A minibinder on the barrel of a cupin protein

The target is a quercetin dioxygenase-like cupin family protein from Bacteroidota, and the binder is an 81-residue helical minibinder. The site poses a mixed chemical problem: a greasy patch formed by strands, with charged side chains of both signs around it and loops at its edge. A binder has to cover the patch with nonpolar surface while placing each charge beside a partner of opposite sign. Nothing here was measured at the bench; the structures and the outcomes alike are computed.

Target sequence: MKQSKEFLLHKEIAVETVGNGVTRQIFGYNSQILLAKITFEKGSIGDVHQHPHVQTSYIESGKFEVMINNSKQILEKGDGFFVPGDTDHGVVCLEAGVIIDTFTPAREDFLK
Starting binder sequence: SELARFNQVLTDIAENSLEKIMAAGRGLSKEELFDELFPIIYDQMQAYLKLSGMKVEDERLKELIRERIEEVYDRYMRENQ

In silico complex, binder last:
Amino acid sequence: MKQSKEFLLHKEIAVETVGNGVTRQIFGYNSQILLAKITFEKGSIGDVHQHPHVQTSYIESGKFEVMINNSKQILEKGDGFFVPGDTDHGVVCLEAGVIIDTFTPAREDFLK
Amino acid sequence: SELARFNQVLTDIAENSLEKIMAAGRGLSKEELFDELFPIIYDQMQAYLKLSGMKVEDERLKELIRERIEEVYDRYMRENQ
Repeated sequence: MKQSKEFLLHKEIAVETVGNGVTRQIFGYNSQILLAKITFEKGSIGDVHQHPHVQTSYIESGKFEVMINNSKQILEKGDGFFVPGDTDHGVVCLEAGVIIDTFTPAREDFLK
Repeated sequence: SELARFNQVLTDIAENSLEKIMAAGRGLSKEELFDELFPIIYDQMQAYLKLSGMKVEDERLKELIRERIEEVYDRYMRENQ
């Protein structure tokens, strides 16, 4: 797997629709790590799912109800959450905003 | 409350979906608009119920969605006449 450019300018990064009211931009990566910017409209939903990749996430803006396994928490700008590998998680966007997701290893399924 | 959040999410989804369809400028009849909105909102509300753990009987969910589309449509038409 190749790696991204060293400098990633948001205007040059493709915006991919990944759900109703949900878009994704893929920023820096190599085989070991990937950072993605996920933008949500109010009311949009990141479906409950799991993956083997470990994920750490940061709420850049907005407000979200985040579910991890059987625990739920409302998070807002400045908060974060951590998802171990193979752990169910999902989000509901309560106020339009952005979540920054980082995965290790890289989410190769996001590439191409 | 759990119910208040459900109702807010339903309203938000319905409003956003309506605005997108109306922005496309296709001149849909009210019935055609409802027919396009219902499956979009239904799918997303099912995802919400799964995520939240909230239990709503399926026929009741469909009733709530239809009622909310009507309310959102009426509000939209009043504000855009």

On the target, I45, V48, M67, V91, V92 and L94 supply most of the greasy surface, and E41, K42, D47, E65 and K72 supply the charges. The starting binder meets them with two helices. In helix 1, R5 pairs with E65, D12 with K42 and K20 with E41, while N16 hydrogen-bonds to the backbone of K42. In helix 2, A47 touches I45, Y48 touches V92, and L51 sits over V48, M67, G90, V91 and V92.

The first design carried L51F, in the middle of helix 2. Computed binding went up. L51 already lay on the greasy patch, and F51 kept all of those contacts while adding E65 and K72. The likely reason is size: the larger aromatic ring covers more of the surface. F51 was carried forward.

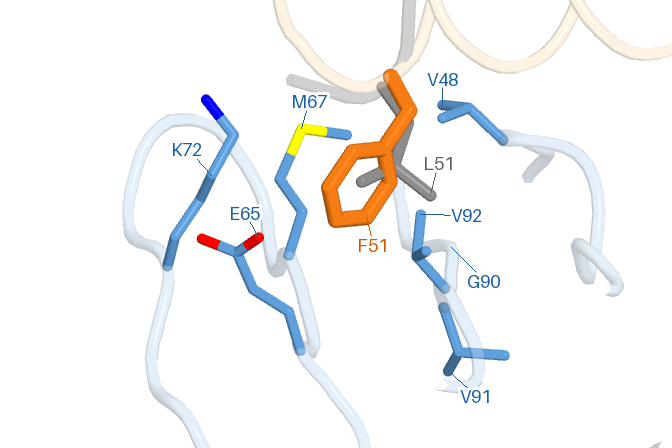
Close-up of L51F, with the old side chain in gray, the new one in orange and target residues V48, E65, M67, K72, G90, V91 and V92 in blue. Each close-up shows one of several predicted models, with close polar atoms joined by dashes; the text counts only contacts that most of the models share.

Next, D12V+K20Y changed two charged positions on helix 1 of the best design so far. The pair was predicted to destabilize the complex severely, and it was dropped. D12 had paired with K42, and K20 had paired with E41 and hydrogen-bonded to N20. Neither V nor Y can form a salt bridge, which probably hurt, though the two edits cannot be separated. The model gave no trustworthy placement for the variant, so its new contacts are unknown.

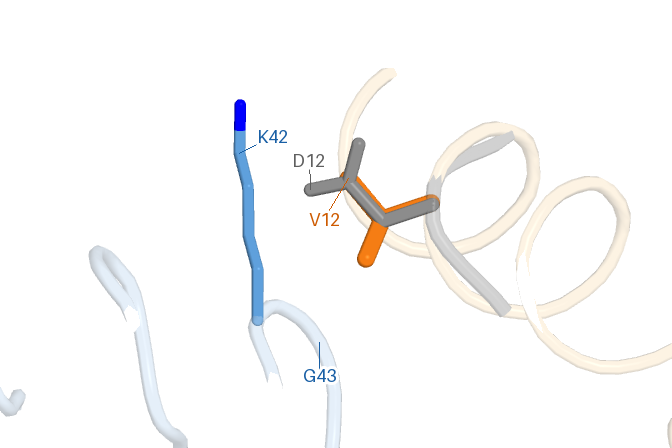
Close-up of D12V, laid onto the earlier design's pose, with target residues K42 and G43.

D12R+F51Q also touched both helices. Computed binding went down sharply, and the best design so far stood. R12 would put a positive charge where D12 had met the positive K42, and Q51 would put a polar amide where F51 had covered the greasy patch. Either change could plausibly do harm; the design does not say which mattered more, and its predicted pose was too uncertain to read.

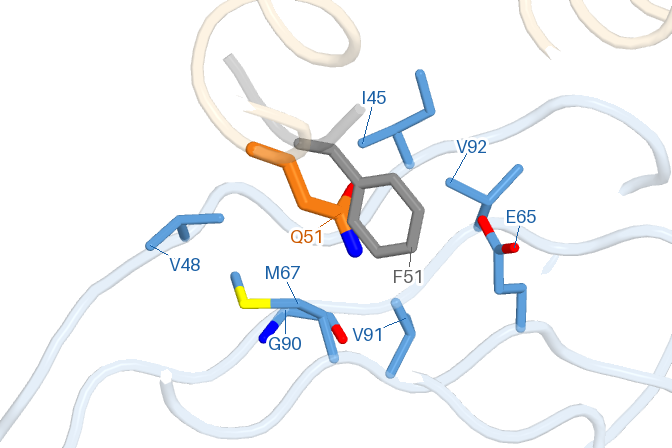
Close-up of F51Q, with target residues I45, V48, E65, M67, G90, V91 and V92.

The following design, Q8M+F51E, paired a helix 1 edit with another at position 51. It too was predicted to destabilize the complex by a wide margin, and neither edit was kept. Q8 had made only slight contact with K42, whereas F51 was central to the interface. A negative charge at 51 suits neither the greasy surface nor nearby E65, so F51E is the likelier culprit, though that is an inference. Again, no reliable docked arrangement emerged.

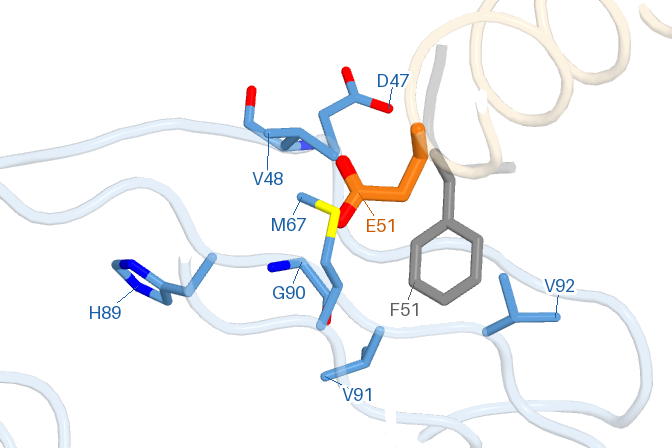
Close-up of F51E, laid onto the earlier design's pose, with target residues D47, V48, M67, H89, G90, V91 and V92.

A47K then replaced a small side chain on helix 2 with a long, positively charged one. Computed binding rose by a large step, and K47 became part of the best design so far. A47 had reached only I45; K47 touched both I45 and D47. Nearby, the binder's K50 gained a salt bridge with D47, while K20 lost its hydrogen bond to N20. The longer side chain probably helped by covering more of the target.

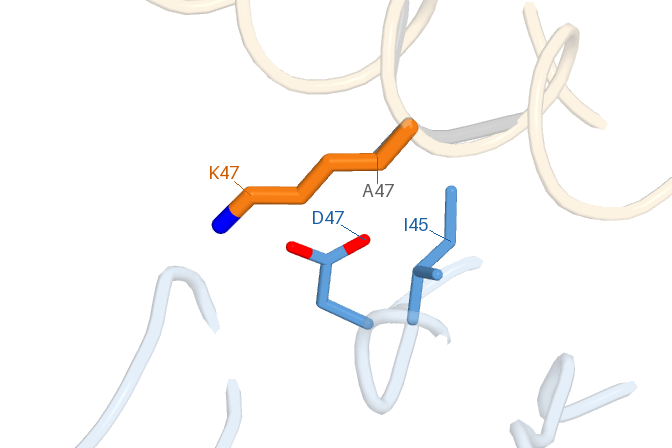
Close-up of A47K, with target residues I45 and D47.

Y48F+K50R altered two more helix 2 positions. Together they were predicted to stabilize the complex, and both were carried forward. F48 kept the contact with V92 that Y48 had made, without the hydroxyl. R50 kept the salt bridge with D47 but gave up K50's contact with V48 and hydrogen bond to that residue's backbone. Elsewhere, the binder's E2 gained a salt bridge with K72, which may account for some of the gain. The separate shares of the two edits are unknown.

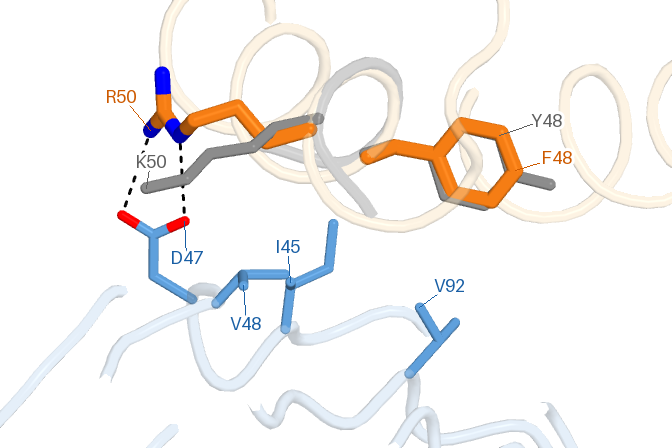
Close-up of Y48F and K50R, with target residues I45, D47, V48 and V92.

In D12L, the acid on helix 1 gave way to a nonpolar side chain of similar size. The edit was predicted to weaken binding, and D12 was retained. L12 touched K42, G43 and L94, more residues than D12 had, but the salt bridge with K42 was gone. So were E2's salt bridge with K72 and the hydrogen bond from the backbone of S52 to K72. Extra nonpolar contact apparently did not make up for the lost charge pairing.

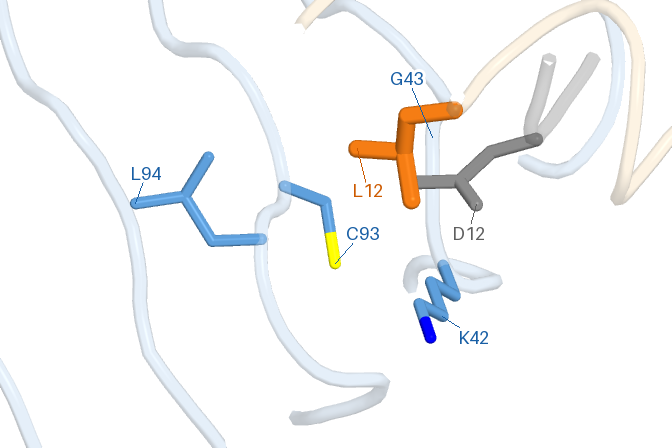
Close-up of D12L, with target residues K42, G43, C93 and L94.

Q44T+R50H came next, both on helix 2. Computed binding was essentially unchanged, so the best design so far was left as it was. T44 moved from Q44's contact with N20 to one with I45, and H50 replaced the salt bridge with D47 by a hydrogen bond, also touching V48. The binder's I40 and D43 picked up new contacts with N20. Gains and losses seem to have balanced, although the pair could hide opposing effects.

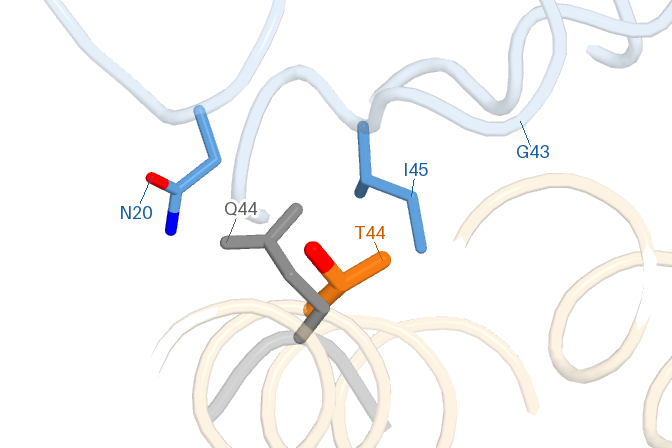
Close-up of Q44T, with target residues N20, G43 and I45.

R5I+Q8N returned to helix 1. The pair was predicted to stabilize the complex, and both edits were adopted. The result is surprising on charge alone, because R5 had formed a salt bridge with E65. I5 made only light contact with E65, V92 and L94, and N8 had no lasting contact at all. A nonpolar side chain may suit V92 and L94 better, but the contacts do not really explain the gain, nor do they divide it between the edits.

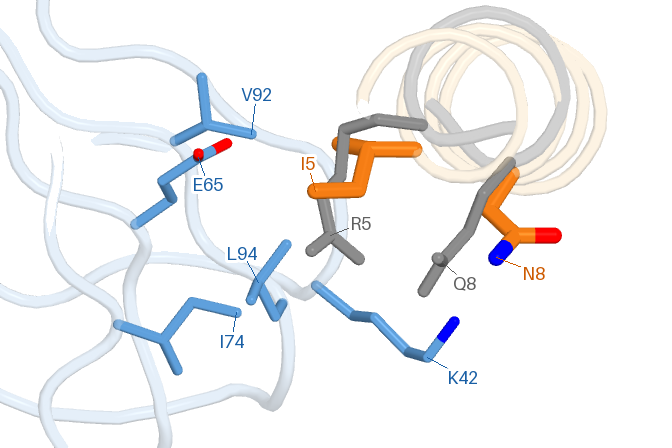
Close-up of R5I and Q8N, with target residues K42, E65, I74, V92 and L94.

K47L tested position 47 with a nonpolar side chain in place of the lysine. Computed binding stayed about level, and K47 was kept. L47 touched the same two target residues, I45 and D47. This suggests that much of the value of K47 lies in its reach and nonpolar stem rather than in its charge.

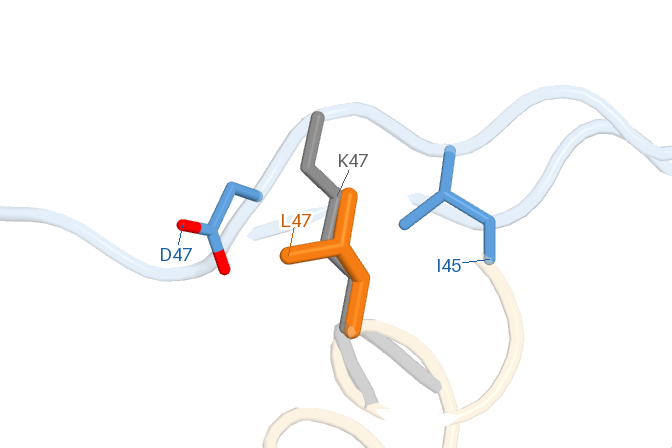
Close-up of K47L, with target residues I45 and D47.

F51I exchanged the aromatic ring for a smaller, branched nonpolar side chain. Computed binding went down, and F51 stayed. I51 touched only G90, V91 and V92, losing V48, E65, V66, M67 and K72. Being nonpolar was evidently not enough; the smaller side chain probably leaves part of the patch uncovered.

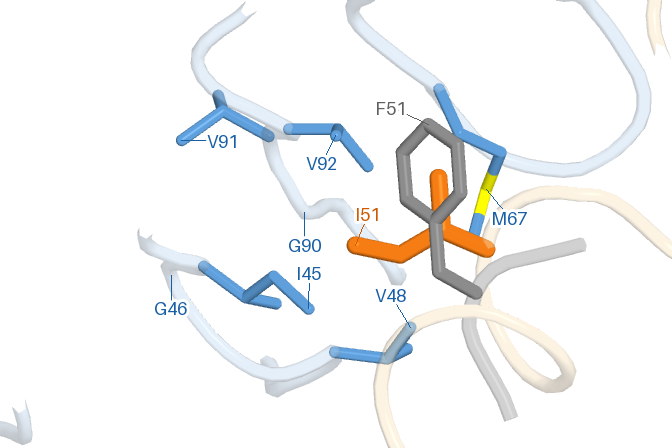
Close-up of F51I, with target residues I45, G46, V48, M67, G90, V91 and V92.

With V9M+F51Y, helix 1 received a longer nonpolar side chain and position 51 kept its ring but gained a hydroxyl. The combination was predicted to destabilize the complex strongly, and it was set aside. On paper the contacts looked rich: M9 touched G43, I45 and V92 more firmly than V9 had, and Y51 covered nearly all that F51 had, with added hydrogen bonds to E65. E2, however, lost its salt bridge with K72. A polar group at 51 may be costly, but the listed contacts do not explain so large a drop, and V9M may share the blame.

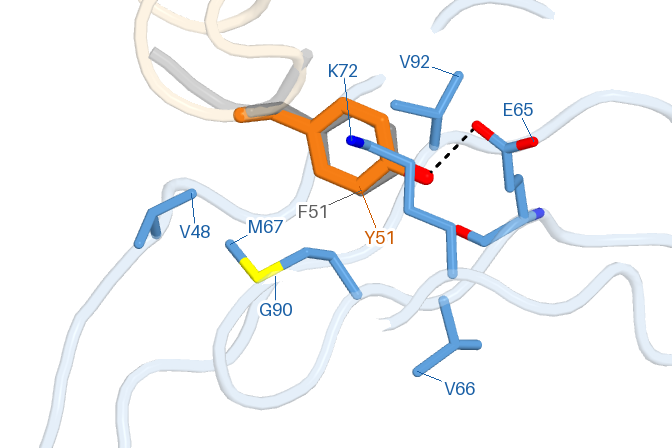
Close-up of F51Y, with target residues V48, E65, V66, M67, K72, G90 and V92.

K47H+M54I joined a helix 2 edit to one in the loop that follows. Computed binding declined, and the best design so far was unchanged. H47 still touched I45 and D47 and even gained a hydrogen bond to D47. Position 54 had no lasting target contact before or after. The salt bridge between E2 and K72 disappeared, which may have contributed, but the cause remains unclear.

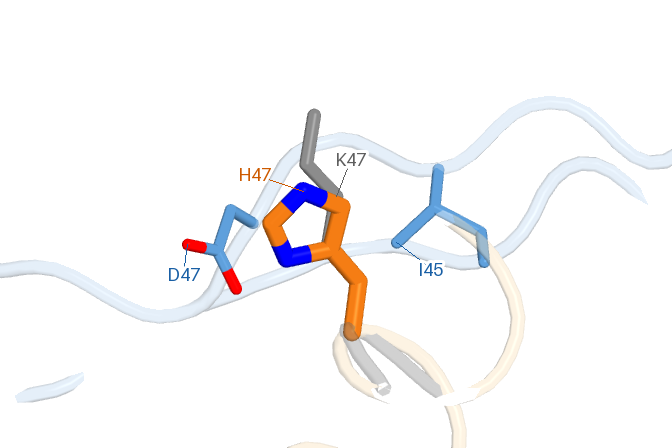
Close-up of K47H, with target residues I45 and D47.

F48E+R50F changed the character of two neighboring helix 2 positions. The pair was predicted to be highly destabilizing, and neither edit survived. F48 had rested on V92, where a charged E is a poor match; R50 had paired with D47, which F cannot do. Both changes plausibly hurt, but they were not tested apart, and the model offered no dependable pose.

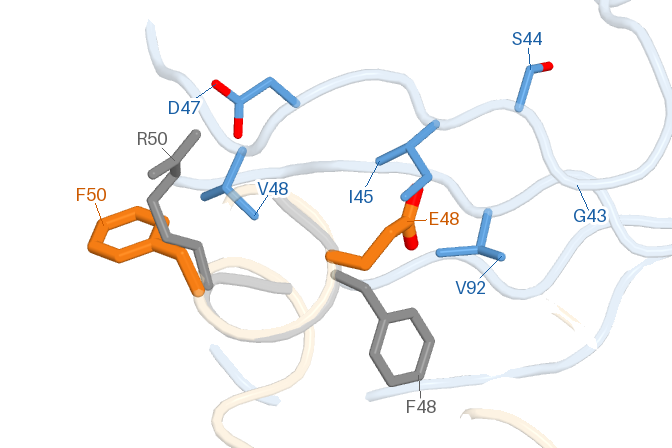
Close-up of F48E and R50F, laid onto the earlier design's pose, with target residues G43, S44, I45, D47, V48 and V92.

D12N was a subtle edit, nearly the same in size but without the negative charge. Computed binding fell, and D12 remained. N12 still touched K42 but lost the salt bridge with it and the contact with G43; E2's salt bridge with K72 also went. Since the shape hardly changed, the missing charge is the likeliest reason.

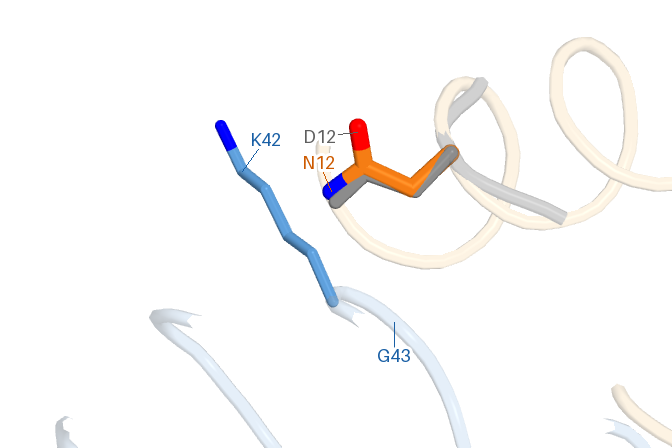
Close-up of D12N, with target residues K42 and G43.

K47E reversed the charge at position 47. It was predicted to destabilize the complex greatly, and K47 was kept. K47 had lain against I45 and D47; E47 would bring a negative charge up to the negative D47, and repulsion is the probable reason. No credible pose was available to check this.

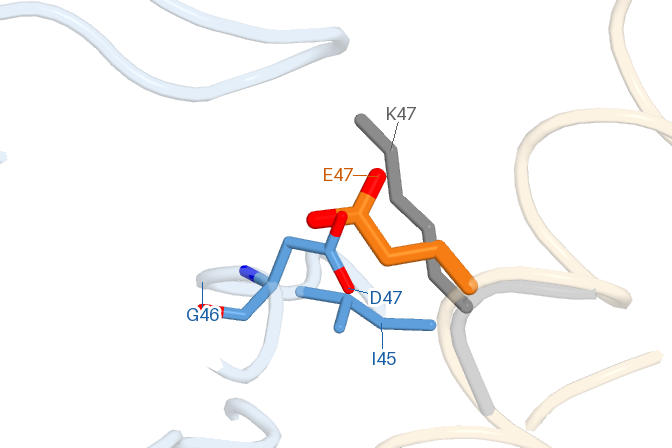
Close-up of K47E, laid onto the earlier design's pose, with target residues I45, G46 and D47.

The best design overall was therefore the one that combined L51F, A47K, Y48F, K50R, R5I and Q8N. Its computed binding is far stronger than that of the starting binder, and its modelled interface is confident.

Final binder sequence: SELAIFNNVLTDIAENSLEKIMAAGRGLSKEELFDELFPIIYDQMQKFLRFSGMKVEDERLKELIRERIEEVYDRYMRENQ

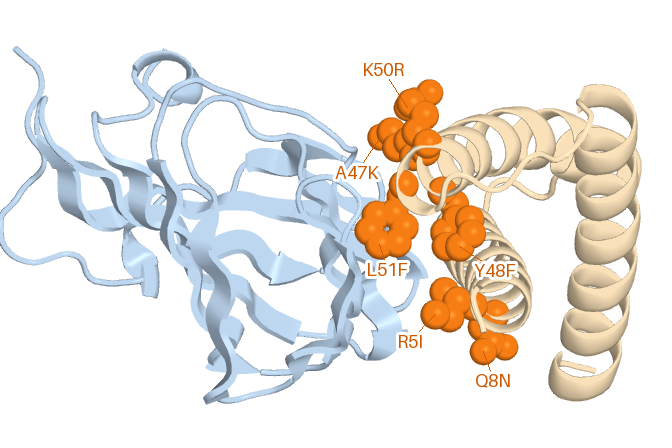
The whole final complex, with the target in pale blue, the binder in pale orange and the side chains that differ from the start as orange spheres.

What this target appears to want is a nonpolar center framed by well-matched charges. Position 51 carries the center: the predictions favor F there, over the smaller L and I, and every design with Q, E or Y at that position fared much worse, though each of those had a second edit. Position 48, facing V92, seems to suit a nonpolar aromatic side chain, on evidence from paired edits only. Position 47 favors a side chain long enough to cover I45 and reach D47; K and L served equally well, A was too small, and E should be avoided.

Among the charges, D12 opposite K42 is the best supported, since both L and N alone lowered computed binding. R50 opposite D47 looks useful, but H was tolerated there alongside Q44T, so the case is softer. K20 opposite E41 is worth keeping, though it was tested only together with D12V. At position 5, the salt bridge with E65 proved dispensable in the model when I5 came with N8. Overall, the predictions favor filling the greasy patch with a large nonpolar ring, keeping negative charge beside K42, and keeping negative charge away from D47.